# Nanobody variants against ribonuclease H

The target was ribonuclease H from Bacteria candidate phyla.

Target sequence: MTGKAEIYIDGSSRGNPGPGGIGIYIKAGDDEFRISEPIGSVTNNEAEYQALIRALEEAKRLNLDEILIKTDSSLLANQILGNYRIKSRKIVPLYRRVIKLLSNFRYKILLIPREENRIANNLALNASLTSG

Starting nanobody (VHH), numbered sequentially along the chain: QVQLQESGGGLVQPGGSLRLSCAASGSIFNLFARGWYRQAPGKQRELVAAILRNGFEVYADSVKGRFTISRDNAKNTVYLQMNSLKPEDTAVYYCTARDSVTGVLYWGQGTQVTVSS

The two are predicted to dock like this:
């Protein structure tokens, strides 16, 4: 698999807003990458966007060119696909960053059930617990 | 299938302006993003500007404040107004459209923009 990957993301916050974390699980051929990072006080949707941004930055660093992004957030998926307007002032700059990063890839966004996203969920949850 | 036809490129002096146009035809119902990429000699293609179906506009930092993307939905046409052009804007400019269902990014044939004294 040349430059292809599956990327699982989750953003978690304890409260809306509250202490947040991001979880990212990347499968690229035989390689696997895991990222678990605290992100401070955020809303749930902000955490999802920050997870996606960090995942796309990592995909670029890894020189990936075709990515399948898997998320259990219907709101994130529909916003990225252009089905919903972006009204939140906190989300606008994150959305802009995502669209710019996505321009580097052949990509698909796939909405998956939460039970199929356990690794990313656990990484995000663990990160949010360490942020306070 | 989506067909994209660019026009409006050419040679211009530094500080000048050009307006690029891109008409889309074919299976356009699911297009959610229209935009412009450019490729300078020896460099990778990069996003210049995009306009999404929800109205959101995105610009590369290098062109922000100088370039404006717009669209005419009745004509299925997007425009790139390029003002205060610089030699580093010299590139082949490609119009693009992205399908929301398949994720496919369609490309026009490209139009040369040359900014030179």
């Amino acid at each position: 698999m040349t430059g292809k990957a599956e990327i699982y993301i989750d953003g978690s916050s304890r409260g809306n807003p509250g202490p947040g974390g991001i979880g990212i699980y990347i499968k690229a051929g035989d390689d696997e990458f895991r990222i678990s990072e605290p992100i401070g006080s955020v809303t749930n949707n902000e955490a999802e966007y920050q997870a996606l941004i960090r995942a796309l930055e990592e995909a670029k660093r890894l020189n990936l060119d075709e990515i399948l992004i898997k998320t259990d957030s219907s709101l994130l998926a529909n916003q990225i696909l252009g089905n919903y307007r972006i009204k939140s002032r906190k989300i606008v700059p994150l959305y802009r960053r995502v669209i710019k990063l996505l321009s580097n890839f052949r990509y698909k966004i796939l909405l998956i059930p939460r039970e199929e996203n356990r690794i990313a969920n656990n990484l995000a949850l663990n990160a949010s617990l360490t942020s306070g | 299938q989506v067909q994209l036809q660019e026009s409006g490129g050419g040679l211009v002096q530094p500080g000048g302006s050009l307006r690029l146009s891109c008409a889309a035809s074919g299976s356009i119902f699911n297009l959610f993003a229209r935009g412009w990429y450019r490729q300078a000699p020896g460099k990778q293609r990069e996003l210049v500007a995009a306009i999404l179906r929800n109205g959101f506009e995105v610009y590369a930092d290098s062109v922000k404040g100088r370039f404006t993307i717009s669209r005419d939905n009745a004509k299925n046409t997007v425009y790139l107004q390029m003002n205060s052009l610089k030699p580093e804007d010299t590139a082949v400019y490609y119009c693009t459209a992205r399908d929301s269902v398949t994720g496919v990014l369609y490309w026009g044939q490209g139009t040369q923009v040359t900014v030179s004294s």

All structures and changes in binding described here were predicted by computation, and none was observed in an experiment.

1. F56Y was predicted to make a far poorer binder than the starting design. In CDR2 of the binder, Phe56 had rested against Val92, Tyr95 and Arg96 on a target helix. With tyrosine there, the nanobody could not be placed reliably on the target. Tyrosine adds only a hydroxyl group, so this largely nonpolar patch may have lacked the room or a hydrogen-bond partner for it. The starting sequence remained the working design.

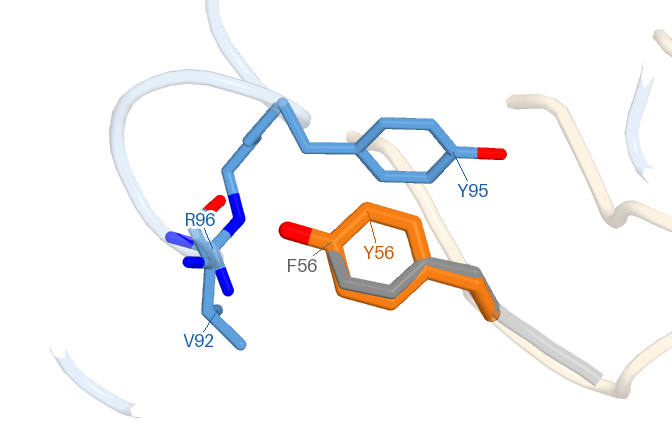
F56Y laid onto the earlier design's pose, with the old side chain in gray, the new one in orange and target residues Val92, Tyr95 and Arg96 in blue. Only one of the repeated predictions is pictured each time, with dashes for its possible hydrogen bonds; the text goes by what most predictions agree on, which may be fewer bonds.

2. After F56L, the modeled interface was much less stable than that of the working design. The binder's ring contacts with target Val92, Tyr95 and Arg96 gave way to an uncertain binding arrangement. Leucine is hydrophobic but smaller than phenylalanine and not flat, which suggested that the site depended on shape as well as nonpolar character. The change was dropped.

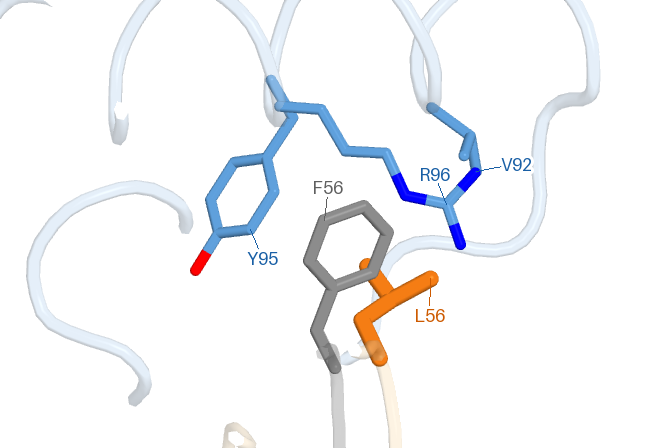
F56L beside target residues Val92, Tyr95 and Arg96.

3. The modeled complex suggested that Y59T left binding about unchanged. Tyr59, in the binder's CDR2, had used its backbone to form a hydrogen bond with target Lys100, whereas threonine only grazed that residue. Neither the ring nor this bond seemed essential, but the variant offered no gain and was not kept.

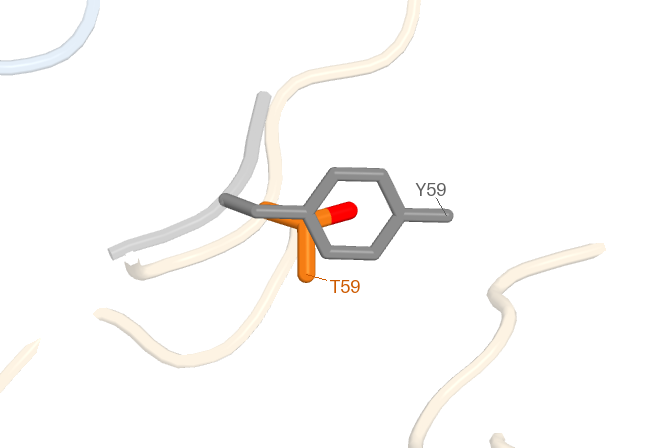
Y59T, with no target residue near enough to be drawn.

4. F32N was predicted to give a far better binder than the working design. Phe32 in the binder's CDR1 had leaned on target Leu81, and asparagine instead formed hydrogen bonds to the backbone of target Ile80 and Leu81. Elsewhere, binder Arg98 gained a hydrogen bond to the backbone of target Phe105. A small amide suits the backbone groups exposed at the end of a helix, although simply removing the bulky ring may have let the binder sit better. This variant became the working design.

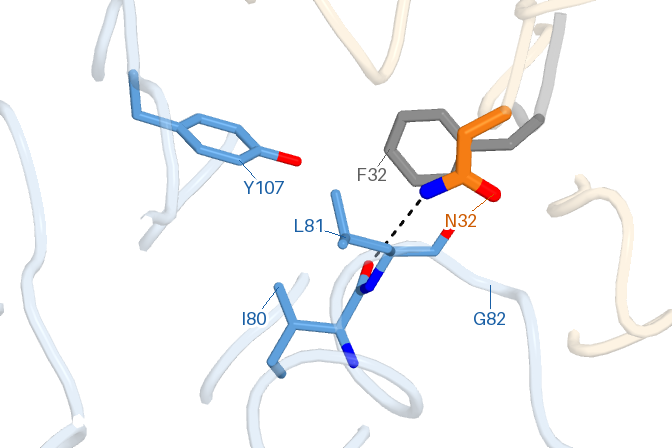
F32N with target residues Ile80, Leu81, Gly82 and Tyr107.

5. With L31I, the interface was computed to be more stable. Neither leucine nor isoleucine at this CDR1 position made lasting contact with the target. Next door, binder Asn32 gained packing against target Leu81 and lost its bond to the target's Ile80 backbone, while binder Arg53 stopped resting on target Gly82. The branched side chain may have adjusted the loop, but the contacts did not clearly explain the gain. The change was carried forward.

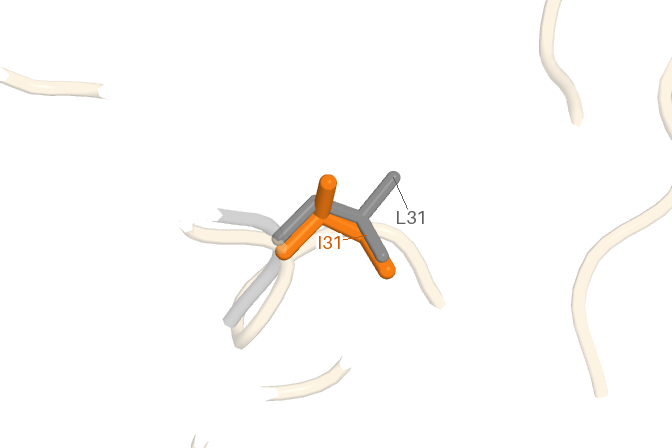
L31I, with no target residue within drawing distance.

6. In the model, N32R greatly loosened binding relative to the working design. Arginine at this CDR1 position kept both the packing and the backbone hydrogen bond that asparagine had made with target Leu81, and it added a hydrogen bond to target Tyr107. The contacts alone therefore did not account for the loss. Since phenylalanine had also fared worse than asparagine here, a large side chain was perhaps hard to accommodate. The binder kept Asn32.

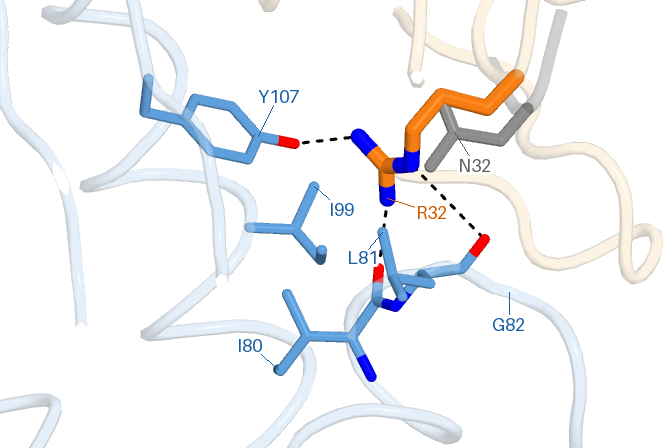
N32R among target residues Ile80, Leu81, Gly82, Ile99 and Tyr107.

7. L52F+V58I was expected to bind far more poorly than the working design. In the binder's CDR2, Leu52 had touched target Tyr95 and Ile99, but phenylalanine reached only Ile99. Binder position 58 shifted from target Ile99 and Lys100 to Arg96 and Ile99. The hydrogen bonds from binder Asn54 to target Tyr95 and from the binder's Tyr59 backbone to target Lys100 disappeared, as did the packing of binder Tyr37 on target Ser103. The added bulk may have displaced the binder along the helix, though neither change was tested alone. Both were discarded.

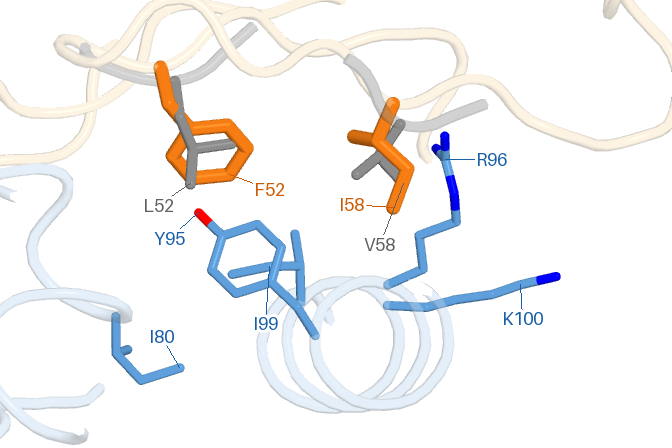
L52F+V58I with target residues Ile80, Tyr95, Arg96, Ile99 and Lys100.

8. The predicted interface after Y59F was about as stable as before. Phenylalanine preserved the hydrogen bond from the binder's backbone to target Lys100, an interaction that does not involve the tyrosine hydroxyl. Together with the threonine variant, this suggested that the side chain at this CDR2 position mattered little. The working design retained Tyr59.

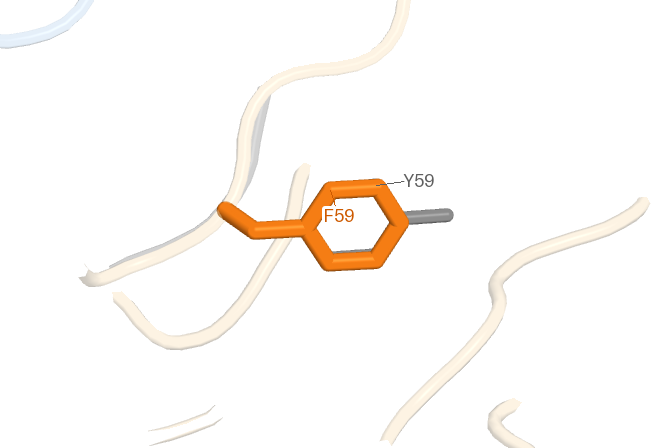
Y59F, with no target residue close enough to appear.

9. The computed result for R98L+G103L was much looser binding. In the working design's CDR3, Arg98 at this stage lay against target Tyr107 and formed a hydrogen bond with it, while binder Gly103 only brushed target Tyr107 and Lys108. The variant had no dependable placement on the target. Losing arginine's polar group, or putting a bulky residue in place of a flexible glycine, could each have been responsible. Neither change was kept.

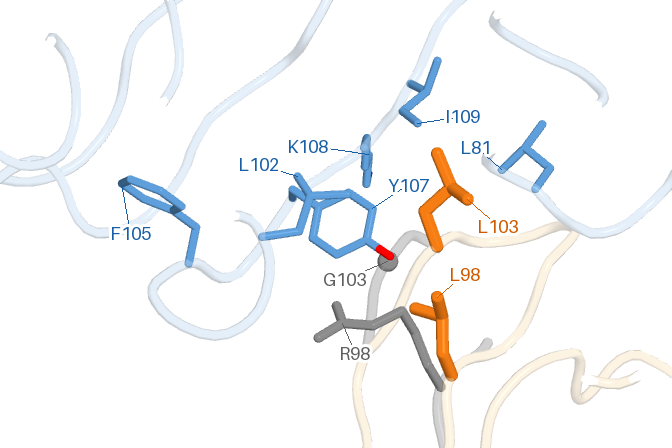
R98L+G103L with target residues Leu81, Leu102, Phe105, Tyr107, Lys108 and Ile109.

10. L52I+R53T gave a binder predicted to be on par with the working design. At CDR2 position 52, isoleucine held on to target Ile99 but lost leucine's contact with target Tyr95. Binder Arg53 had formed a hydrogen bond with target Asn83, and threonine bonded to the backbone of target Gly82 instead. One polar contact with this target loop may have stood in for another, or the two changes may have offset each other. The pair was not adopted.

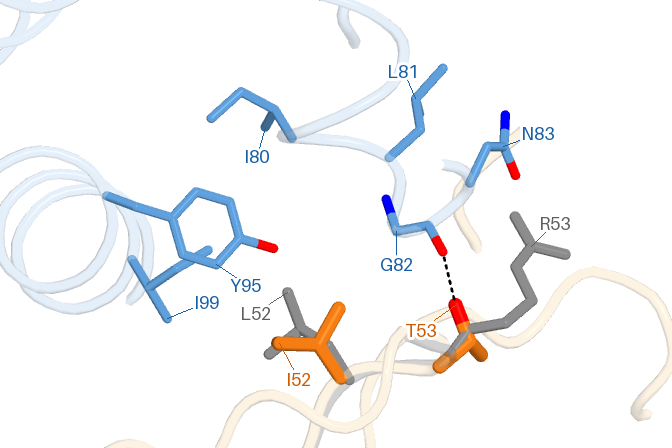
L52I+R53T with target residues Ile80, Leu81, Gly82, Asn83, Tyr95 and Ile99.

11. After F56W, the interface was predicted to be far less stable. Binder Phe56 had fitted against target Val92, Tyr95 and Arg96, but no convincing complex emerged with tryptophan. Its larger ring system was presumably a poor fit. With tyrosine and leucine having met the same result, the patch appeared closely matched to a plain phenyl ring, and the working design kept phenylalanine.

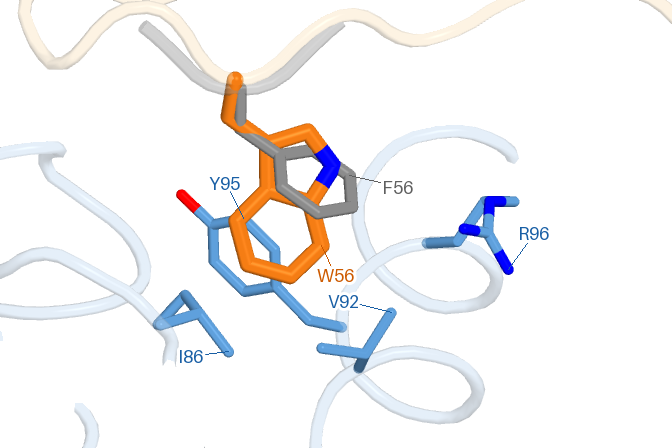
F56W laid onto the earlier design's pose, with target residues Ile86, Val92, Tyr95 and Arg96.

12. The modeled complex suggested that N32V+L52V tightened binding. In the binder's CDR1, Val32 still rested on target Leu81 but could not make asparagine's hydrogen bond to its backbone. In CDR2, Val52 kept contact with target Ile99 and gave up target Tyr95, and neighboring binder Arg53 regained its packing on target Gly82. Compact side chains may have let the surfaces settle together, and the hydrogen bond from position 32 was apparently dispensable in this setting. The gain could not be assigned to either change alone, and both entered the working design.

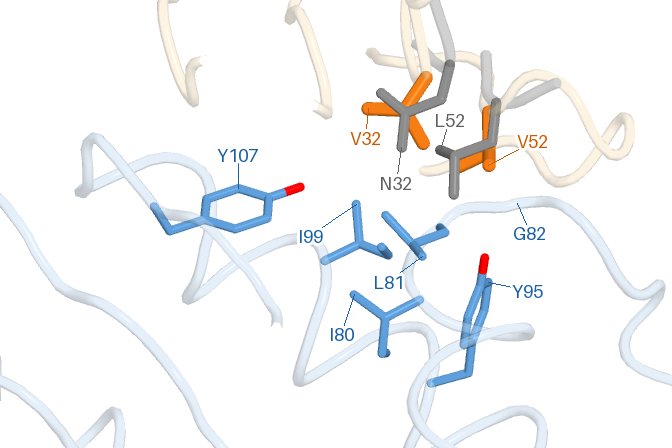
N32V+L52V with target residues Ile80, Leu81, Gly82, Tyr95, Ile99 and Tyr107.

13. V101S was expected to bind about as well as the working design. Valine at this CDR3 position had made only glancing contact with target Lys108, and serine did the same. The position probably lay at the rim of the interface, where exchanging a small nonpolar side chain for a polar one made little difference. The binder kept Val101.

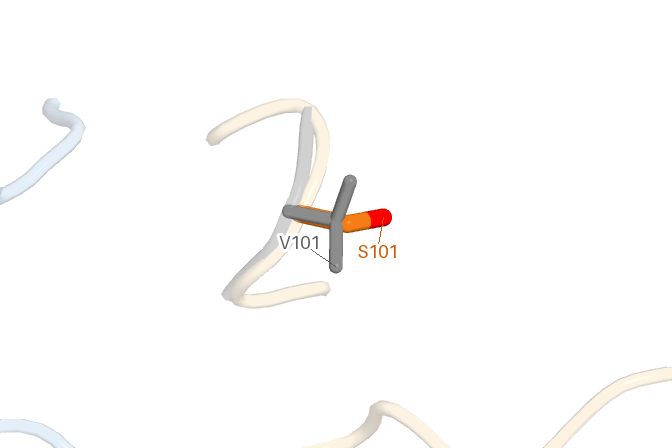
V101S, with no target residue near enough to be shown.

14. The computed interface was less stable after R98I. In the working design, Arg98 of CDR3 formed hydrogen bonds to the backbone of target Leu102 and Phe105 and lay against target Tyr107. Isoleucine kept only the packing. Binder Tyr37 also lost its packing on target Ser103, and binder Val58 its packing on target Arg96. Arginine can reach and donate hydrogen bonds to the free carbonyls at a helix end, and nonpolar contact alone seemed unable to replace this. The change was rejected.

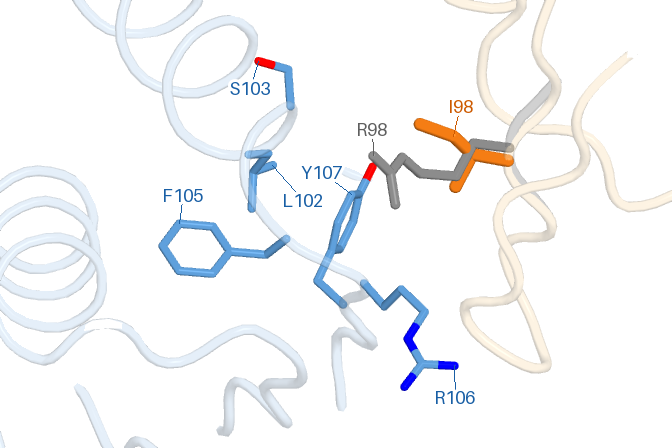
R98I beside target residues Leu102, Ser103, Phe105, Arg106 and Tyr107.

15. According to the model, R98N+T102S loosened binding. Binder Asn98 lost arginine's bonds to the target backbone and only skimmed target Phe105 and Tyr107. Also in CDR3, the backbone of binder Thr102 had formed a hydrogen bond with target Arg106, whereas serine made just a faint contact with target Lys108. Asparagine, though polar, was probably too short to substitute for arginine, but its effect could not be separated from that of T102S. The working design was left as it was.

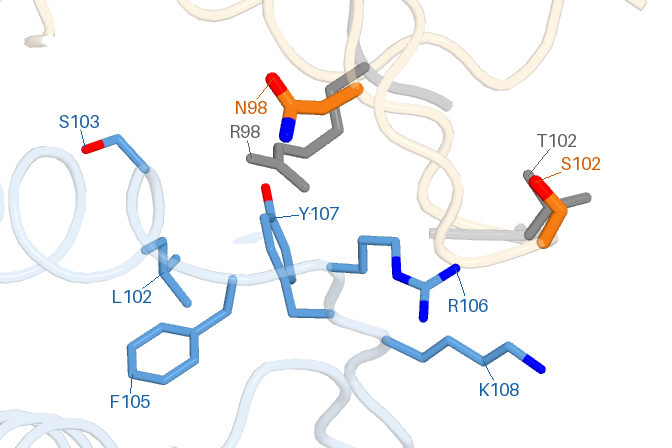
R98N+T102S with target residues Leu102, Ser103, Phe105, Arg106, Tyr107 and Lys108.

16. R98P was predicted to make a far poorer binder than the working design. Proline had no sustained contact with the target, so both the bonds to target Leu102 and Phe105 and the packing on target Tyr107 were gone. Proline also restricts the backbone and may have distorted CDR3, which could help explain a larger loss than with isoleucine. The binder kept Arg98.

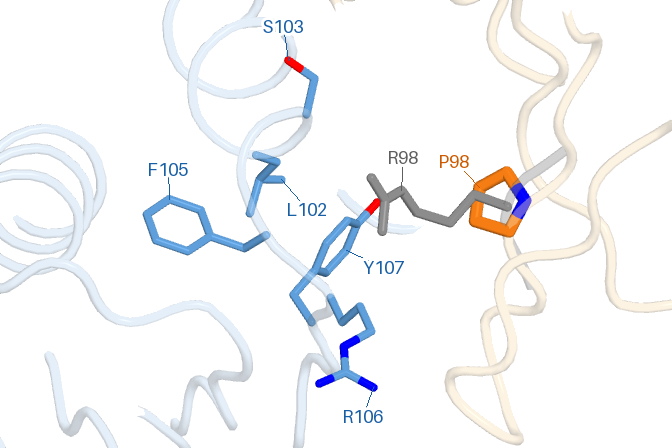
R98P beside target residues Leu102, Ser103, Phe105, Arg106 and Tyr107.

The best design overall was variant 12, which carried L31I+F32V+L52V relative to the start. It was predicted to bind far better than the starting nanobody, and its interface was modeled with confidence.

Final sequence: QVQLQESGGGLVQPGGSLRLSCAASGSIFNIVARGWYRQAPGKQRELVAAIVRNGFEVYADSVKGRFTISRDNAKNTVYLQMNSLKPEDTAVYYCTARDSVTGVLYWGQGTQVTVSS

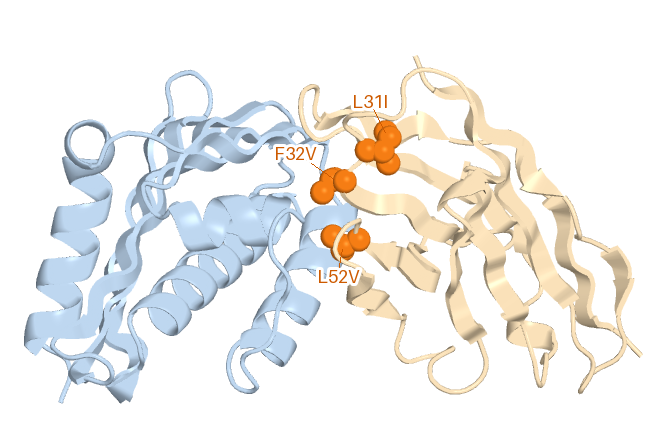
The whole final complex, with the target in pale blue, the binder in pale orange and the side chains that differ from the start as orange spheres.

The predictions favored a binder that covered the target helix from Val92 to Ser103 with closely fitting nonpolar side chains and formed hydrogen bonds to the nearby loops. Two binder residues stood out. Phe56 lay against target Ile86, Val92, Tyr95 and Arg96 and tolerated none of the replacements tried. Arg98 supplied a long hydrogen-bond donor that reached the backbone of target Leu102 and Phe105 while resting on target Tyr107.

Around these, the predictions favored compact residues: asparagine or valine at binder position 32 against target Leu81, and valines at binder positions 52 and 58 against target Ile99, although the last two positions were only changed in pairs. Isoleucine was preferred to leucine at binder position 31 without steady target contact. Binder Arg53 and Asn54 provided hydrogen bonds to the target's Leu81 to Tyr84 stretch, and Asn54 also reached target Tyr95. In the binder's framework, Tyr37 and Leu47 met target Ser103 and Asp61 formed a salt bridge with target Lys100, but these residues, like Asn54, were never varied.

Binder positions 59 and 101 accepted the changes tried with little predicted effect. The predictions argued against altering the ring at position 56, replacing arginine with a shorter residue at 98, placing a large side chain at 32, or enlarging 52 and 58 together.